Fitting a nanobody to a fungal TAZ-type domain-containing protein

The surface covered by this nanobody centred on a hydrophobic beta strand, with backbone groups available for hydrogen bonding and a glutamate on a nearby strand. It belonged to a TAZ-type domain-containing protein from Agaricomycetidae. All structures and binding outcomes described here were computed, not measured.

The target sequence was: MCQQMAEGTRWTKCMHFQRHLVVAIVDCSLKTCSRSLQHPKGCRDPGCIQNFGEEIQKDVDSVDEYCFACRAAQDRARRNTSS

The starting nanobody was: QVQLQESGGGLVAAGGSLRLSCAASGNTSGIQAMGWYRQAPGKERELVASITRYGNAYYADSVKGRFTISRDNAKNTVYLAMASLKPEDTAVYYCAAYAEDPSGGGGPYGGGEMYWGQGTQVTVSS

Modelled complex:
Amino acid sequence: MCQQMAEGTRWTKCMHFQRHLVVAIVDCSLKTCSRSLQHPKGCRDPGCIQNFGEEIQKDVDSVDEYCFACRAAQDRARRNTSS
Amino acid sequence: QVQLQESGGGLVAAGGSLRLSCAASGNTSGIQAMGWYRQAPGKERELVASITRYGNAYYADSVKGRFTISRDNAKNTVYLAMASLKPEDTAVYYCAAYAEDPSGGGGPYGGGEMYWGQGTQVTVSS
Repeated sequence: MCQQMAEGTRWTKCMHFQRHLVVAIVDCSLKTCSRSLQHPKGCRDPGCIQNFGEEIQKDVDSVDEYCFACRAAQDRARRNTSS
Repeated sequence: QVQLQESGGGLVAAGGSLRLSCAASGNTSGIQAMGWYRQAPGKERELVASITRYGNAYYADSVKGRFTISRDNAKNTVYLAMASLKPEDTAVYYCAAYAEDPSGGGGPYGGGEMYWGQGTQVTVSS
């Protein structure tokens, strides 16, 4: 599968990646991958790969906190417990 | 539609330098990143370097420390400064841009497209 290379923020307390934008596409060079330059033009075979593979992540900064999704989950868990 | 125009390729002795240029025109407002790929005879096209609209640069391991990608203040032109050139760097170099599709008419599985230049030959003699 082709891969997207993305830059973003690493939230180091949870190690989650927050994507900002795509940097480049890494071509898998498979004729059976619809995102590859090697894919025949006009192919309509539903068996061809259409998804990107695992994202290549480039940390442009890091923040020593939990990401917003993790903080929201922590807040929900706190509300569900008796004080 | 984005159009890309490369220039600056040529023949150079090993250890020499070249500077490639790529100017983008057309609907450039959605461009997130621009960069260079290369394709040697009998090989597949590979990423060489990319620079985002925020100015962060990324390089293939084979060119780190020798090649520098930069962006003009005009934002529509990128450069590849190639130093310490080796015969293995011989290839056709393609400018590429990744842009969001502003019309919403992009492919069914993504909102962005890759645009390509025509290619410029770089030949490094031993």

Residues are numbered sequentially along each chain, not by an antibody scheme. The target's central strand ran from Leu21 to Val26, and the nanobody hydrogen bonded to its backbone through Gln32 in CDR1, Tyr37 in the framework and Ser50 in CDR2. Also in CDR2, Thr52, Asn56 and Tyr58 hydrogen bonded to the target's Glu7, while Tyr98 and Met114 in CDR3 rested against target Ile25. Each design was made from, and compared with, the best one so far, called the parent.

The first design combined A33N and R53K, which were likely detrimental to binding relative to the parent. Ala33 had touched the target's Val23, and Arg53 its Leu21, but the variant could not be placed reliably. A larger, polar asparagine may have suited the valine poorly, although its effect could not be separated from the lysine's.

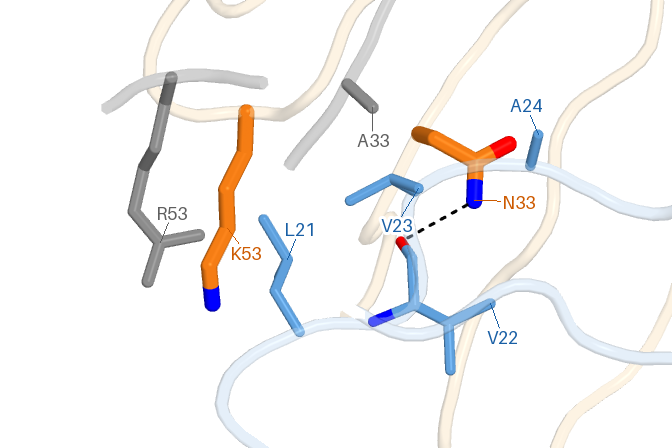
A33N and R53K beside target Leu21 to Ala24, with old side chains in gray, new ones in orange and target residues in blue. Only one of the repeated predictions is pictured each time, with dashes for its possible hydrogen bonds; only those that persist from model to model count as bonds in the text.

T52K with R53K was likely a major setback. Thr52 had hydrogen bonded to target Glu7 while nestling against Leu21 and Val23, and no dependable binding mode emerged after the change. Lysine can pair with glutamate, but its long, charged side chain may not have fitted a spot partly lined by hydrophobic residues.

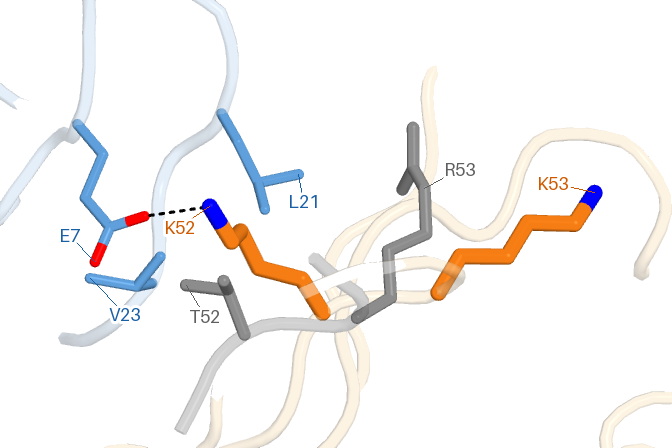
T52K and R53K with target Glu7, Leu21 and Val23.

The T52S and G111L mutant was expected to bind more avidly than the parent. Ser52 kept the hydrogen bond to target Glu7 while giving up threonine's close contacts with Glu7, Leu21 and Val23. Position 111 in CDR3 had no steady target contact as either glycine or leucine, so the contacts did not explain the gain. This design became the parent.

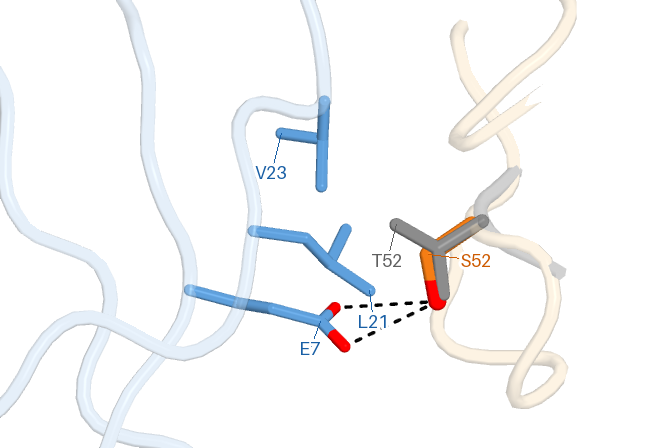
T52S with target Glu7, Leu21 and Val23.

N56L and G110S together were predicted to weaken binding. Leu56 still touched the target's Val60 but lost asparagine's hydrogen bond and contact with Glu7. In CDR3, Gly110 had only grazed target Gln4 and Arg19, and Ser110 made no lasting contact. Taking a polar partner from the glutamate was a plausible cost, and the parent stayed.

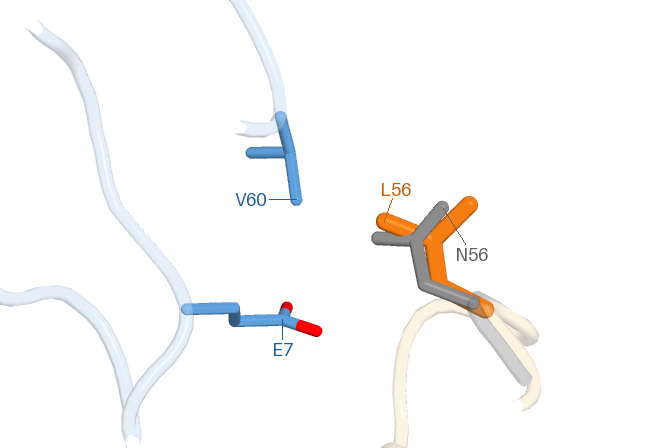
N56L with target Glu7 and Val60.

Y98K with Y109F was likely a large step backward. Tyr98 had lain against the target's Val22 and Ile25, and Tyr109 against its Arg19. The variant's position on the target was uncertain. Putting a charge against hydrophobic side chains seemed a harsher change than removing a hydroxyl, but neither was tested alone.

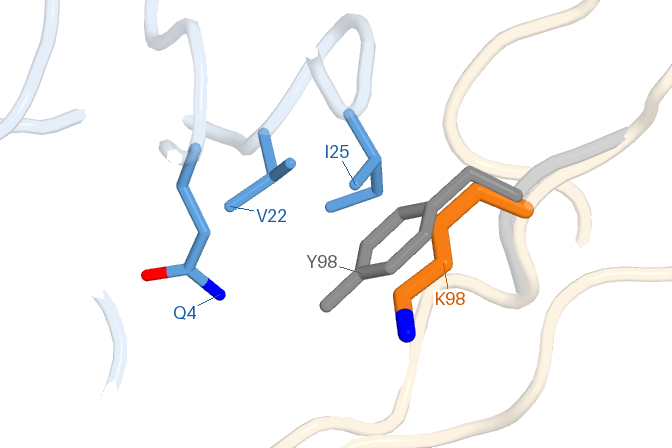
Y98K laid onto the parent's pose, with target Gln4, Val22 and Ile25.

The S50G and S52T mutant was expected to bind far less avidly than the parent. Ser50 had hydrogen bonded to the backbone of target Val23, and Ser52 to Glu7, and no convincing complex formed without them. Since the starting design had accommodated Thr52, suspicion fell more on Gly50, which had no hydroxyl to offer the strand.

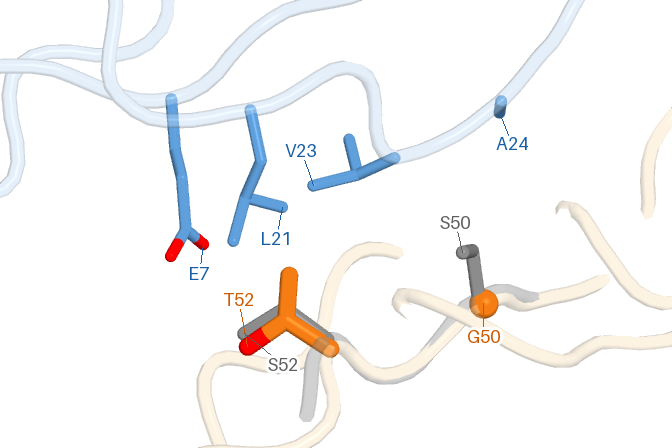
S50G and S52T laid onto the parent's pose, with target Glu7, Leu21, Val23 and Ala24.

Y58E and M114Y were likely very detrimental to binding. Tyr58 had hydrogen bonded to the target's Glu7 and leaned on its Val23 and Lys58, while Met114 had covered target Ile25. The variant found no settled placement. Glutamate at position 58 may have repelled Glu7, and a rigid ring at 114 may have fitted less easily than methionine.

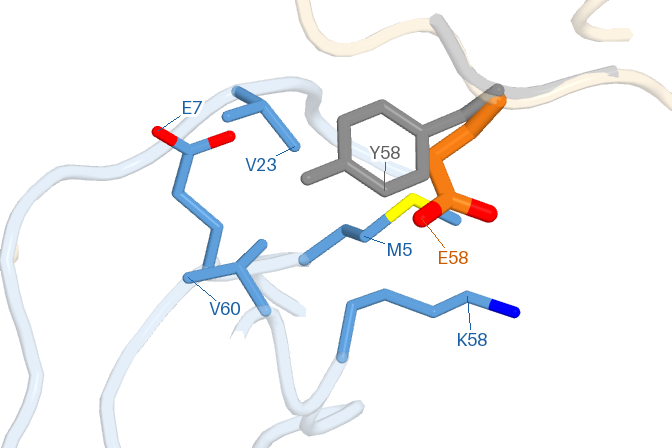
Y58E laid onto the parent's pose, with target Met5, Glu7, Val23, Lys58 and Val60.

A33L with N56R was a predicted setback. Leu33 reached target Ala24 as well as Val23, and Arg56 formed a salt bridge with Glu7 and touched Leu21 instead of Val60. The whole nanobody also shifted. Its Tyr37 met target Asp27, and its Arg45 gained a salt bridge to Asp27 and contact with Gln38. In exchange, its Ser52 lost the hydrogen bond to Glu7, and its Gln32 and Glu44 left target Leu21 and Ser29, respectively. The larger side chains may have displaced a better overall fit, despite the new salt bridges.

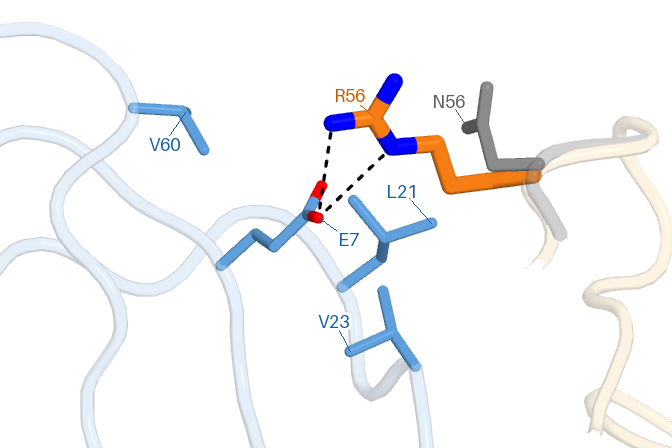
N56R with target Glu7, Leu21, Val23 and Val60, with the parent laid onto the new pose.

The S52R and Y54L mutant was expected to bind much more weakly than the parent. Ser52 had bonded to target Glu7 and Tyr54 had rested on Leu21, but the new interface was too uncertain to read. Like lysine before it, arginine may have been too long for position 52, whatever the appeal of its charge.

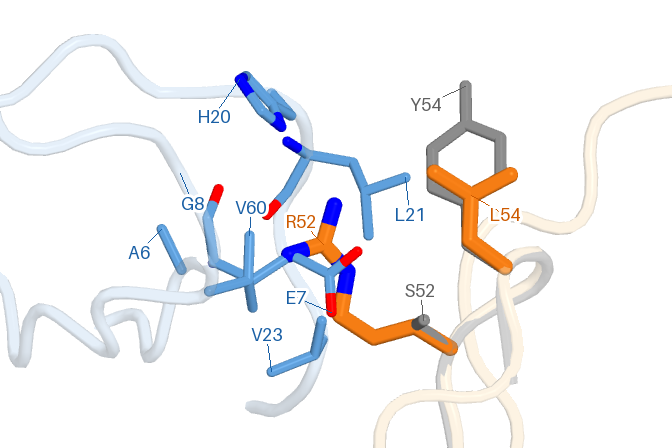
S52R and Y54L laid onto the parent's pose, with target residues including Glu7, Leu21 and Val23.

S50H and Y109E were predicted to harm binding severely. They replaced the serine that bonded to the backbone of target Val23 and the tyrosine that touched Arg19, and no reliable pose resulted. A histidine ring may have been too bulky so near the strand, though Glu109 could have contributed too.

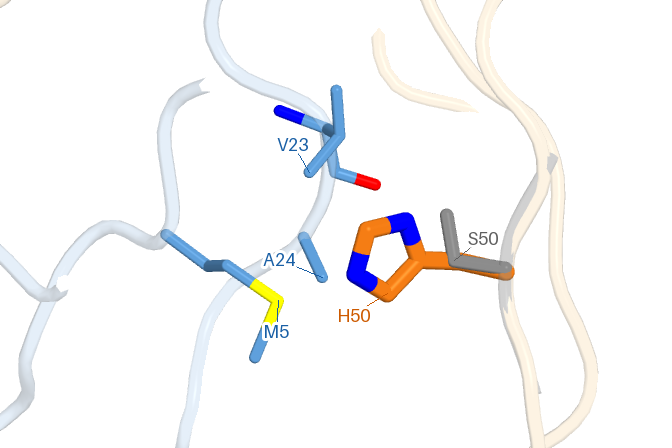
S50H laid onto the parent's pose, with target Met5, Val23 and Ala24.

Q32Y with S52T was likely a serious setback. In the parent, Gln32 touched the target's Leu21 and Ser52 bonded to its Glu7, whereas the variant had no well-defined position. Threonine had made that same bond in the starting design, so crowding by the aromatic ring at position 32 was a reasonable guess.

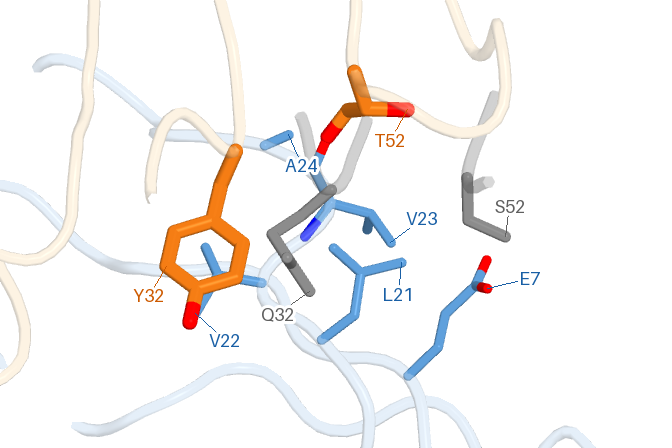
Q32Y and S52T with target Glu7 and Leu21 to Ala24.

The Y54F and G110H mutant was expected to bind far less tightly than the parent. Tyr54 had lain against target Leu21, and Gly110 had merely brushed Gln4 and Arg19. The variant gave no trustworthy complex, which those contacts did little to explain, since phenylalanine keeps the ring. The tyrosine's hydroxyl or the glycine's flexibility might have mattered.

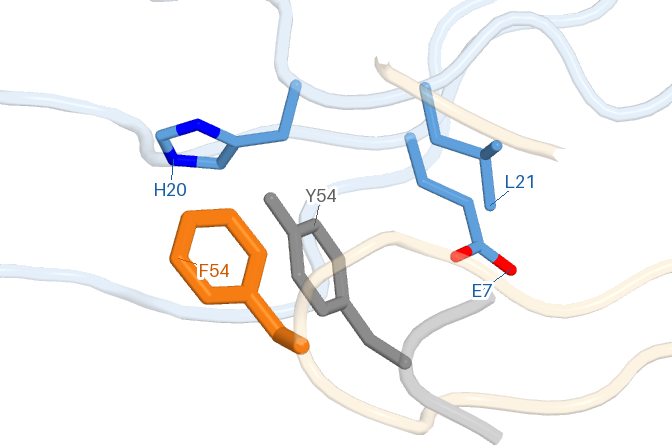
Y54F with target Glu7, His20 and Leu21.

S52E and G110S were likely highly unfavorable for binding. Ser52 had been a hydrogen bond partner of target Glu7, while Gly110 had hardly engaged the target. No clear binding mode remained to inspect, but a longer, negatively charged side chain beside Glu7 would be expected to repel it.

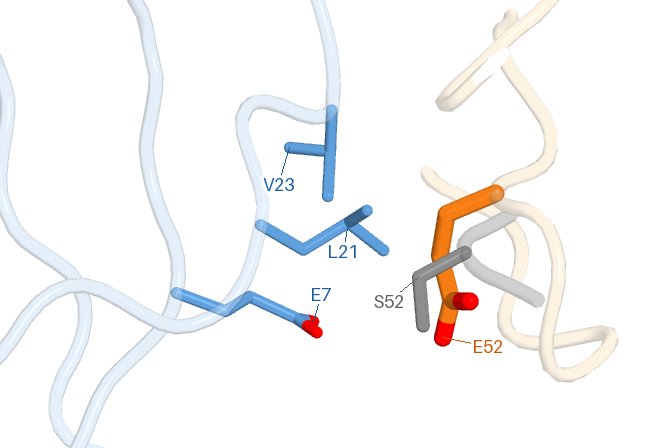
S52E with target Glu7, Leu21 and Val23.

S50T with N56T was likely a wash. Thr50 preserved the hydrogen bond to the backbone of target Val23 and added contact with Val23 and Ala24. Thr56, however, lost asparagine's hydrogen bond to target Glu7 and only skimmed Glu7 and Val60. A gain at one site may have cancelled a loss at the other, and the parent was retained.

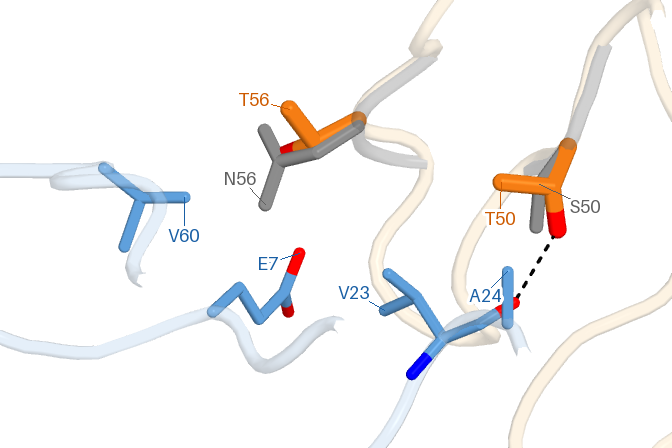
S50T and N56T with target Glu7, Val23, Ala24 and Val60.

The A33V and R53N mutant was expected to bind much less avidly than the parent. Ala33 and Arg53 had sat against the target's Val23 and Leu21, and their replacements could not be located with confidence. Asparagine, leucine and valine at position 33 had now all appeared in poorer designs, suggesting limited room, although each came with another substitution.

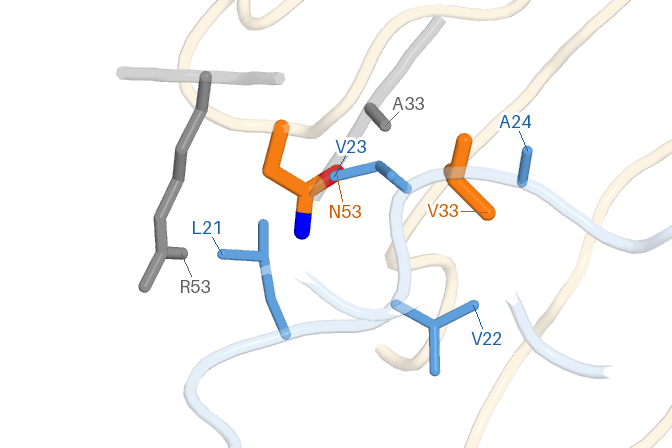
A33V and R53N with target Leu21 to Ala24.

S50T and E113D were likely beneficial for binding. Thr50 again kept the bond to the target backbone and fitted against Val23 and Ala24, while position 113 had no persistent target contact before or after. Threonine's extra methyl group offered the visible explanation, but an indirect effect of Asp113 on CDR3 could not be excluded. Both substitutions were carried forward.

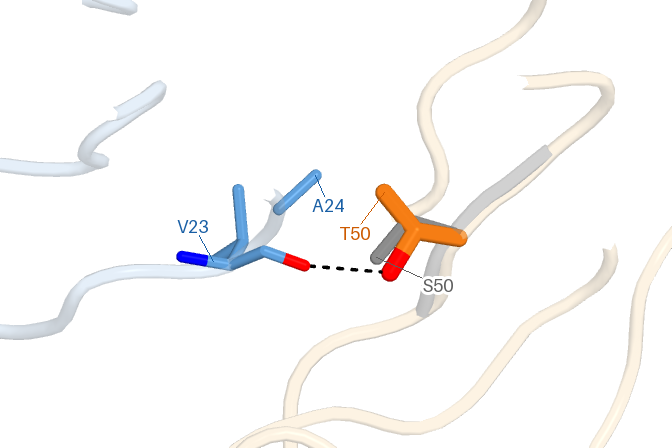
S50T with target Val23 and Ala24.

Q32N with Y98M was likely an improvement. Asn32 stayed against target Leu21 and hydrogen bonded to the backbone of Val22, a bond that Gln32 had made in the starting design but not in the parent. Met98 kept tyrosine's contacts with target Val22 and Ile25 and also reached Val23. A shorter amide and a flexible hydrophobic chain may each have followed the strand more closely. This design became the parent.

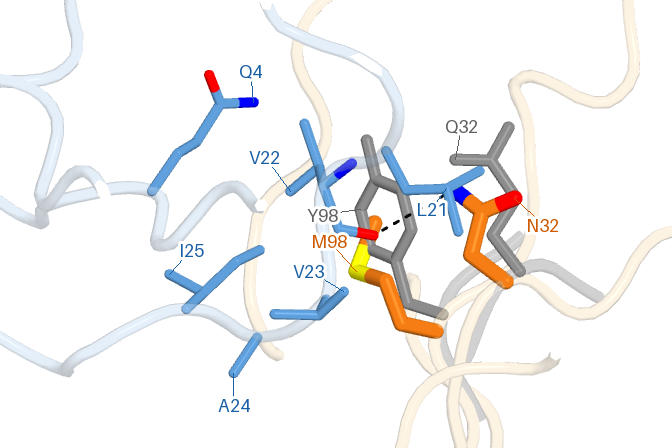
Q32N and Y98M with target Gln4 and Leu21 to Ile25.

The S103Y and Y109G mutant was expected to bind about as well as the parent. Neither serine nor tyrosine at position 103 held a contact with the target. Tyr109 by now only brushed target Ile25, Arg35 and Phe52, and glycine did the same. Both positions appeared peripheral, and neither substitution was kept.

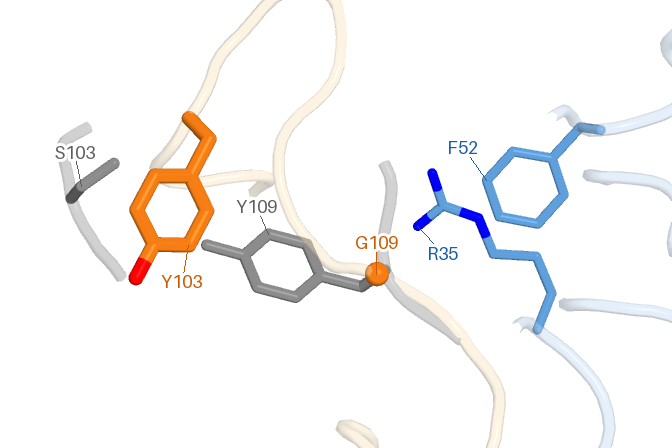
S103Y and Y109G with target Arg35 and Phe52.

The best design overall carried Q32N, S50T, T52S, Y98M, G111L and E113D, and it was predicted to bind far better than the starting nanobody. Its sequence was: QVQLQESGGGLVAAGGSLRLSCAASGNTSGINAMGWYRQAPGKERELVATISRYGNAYYADSVKGRFTISRDNAKNTVYLAMASLKPEDTAVYYCAAMAEDPSGGGGPYGLGDMYWGQGTQVTVSS

In its confidently modelled interface, Leu111, which had made no steady contact when introduced, lay against the target's Ile25, Asp27 and Leu37. The backbones of the nanobody's Leu111 and Pro108 also hydrogen bonded to target Arg35.

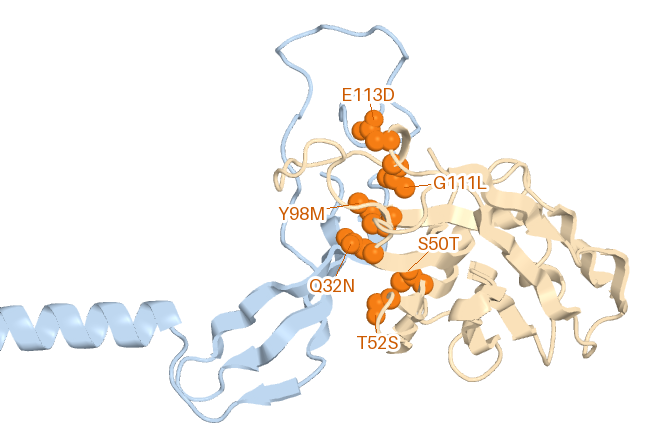
The final complex, with the target in pale blue, the nanobody in pale orange and the side chains that differ from the start as orange spheres.

Taken together, the predictions favored a binder that hydrogen bonded to the backbone of the target's central strand while covering its hydrophobic side chains. Those bonds came from a short amide at binder position 32, tyrosine at 37 and a small hydroxyl-bearing residue at 50, threonine in the best design. The cover came from a small alanine at 33, Arg53 and Tyr54 over target Leu21, and the hydrophobic Met98 and Leu111 around target Ile25, with framework Glu44, Arg45 and Leu47 extending the interface. The target's Glu7 was best served by neutral hydrogen bond donors, namely the binder's Ser52, Asn56 and Tyr58.

Because substitutions came in pairs, the warnings are inferences. The predictions disfavored designs with long, charged side chains of either sign at binder position 52, glutamate at 58, lysine at 98, leucine or arginine at 56, glycine or histidine at 50, or extra bulk at 32 and 33. Designs that replaced Arg53, Tyr54 or Gly110 also fared poorly. On this surface, the predictions favored close-fitting side chains that preserved the hydrogen bonds over added bulk or new charge pairs.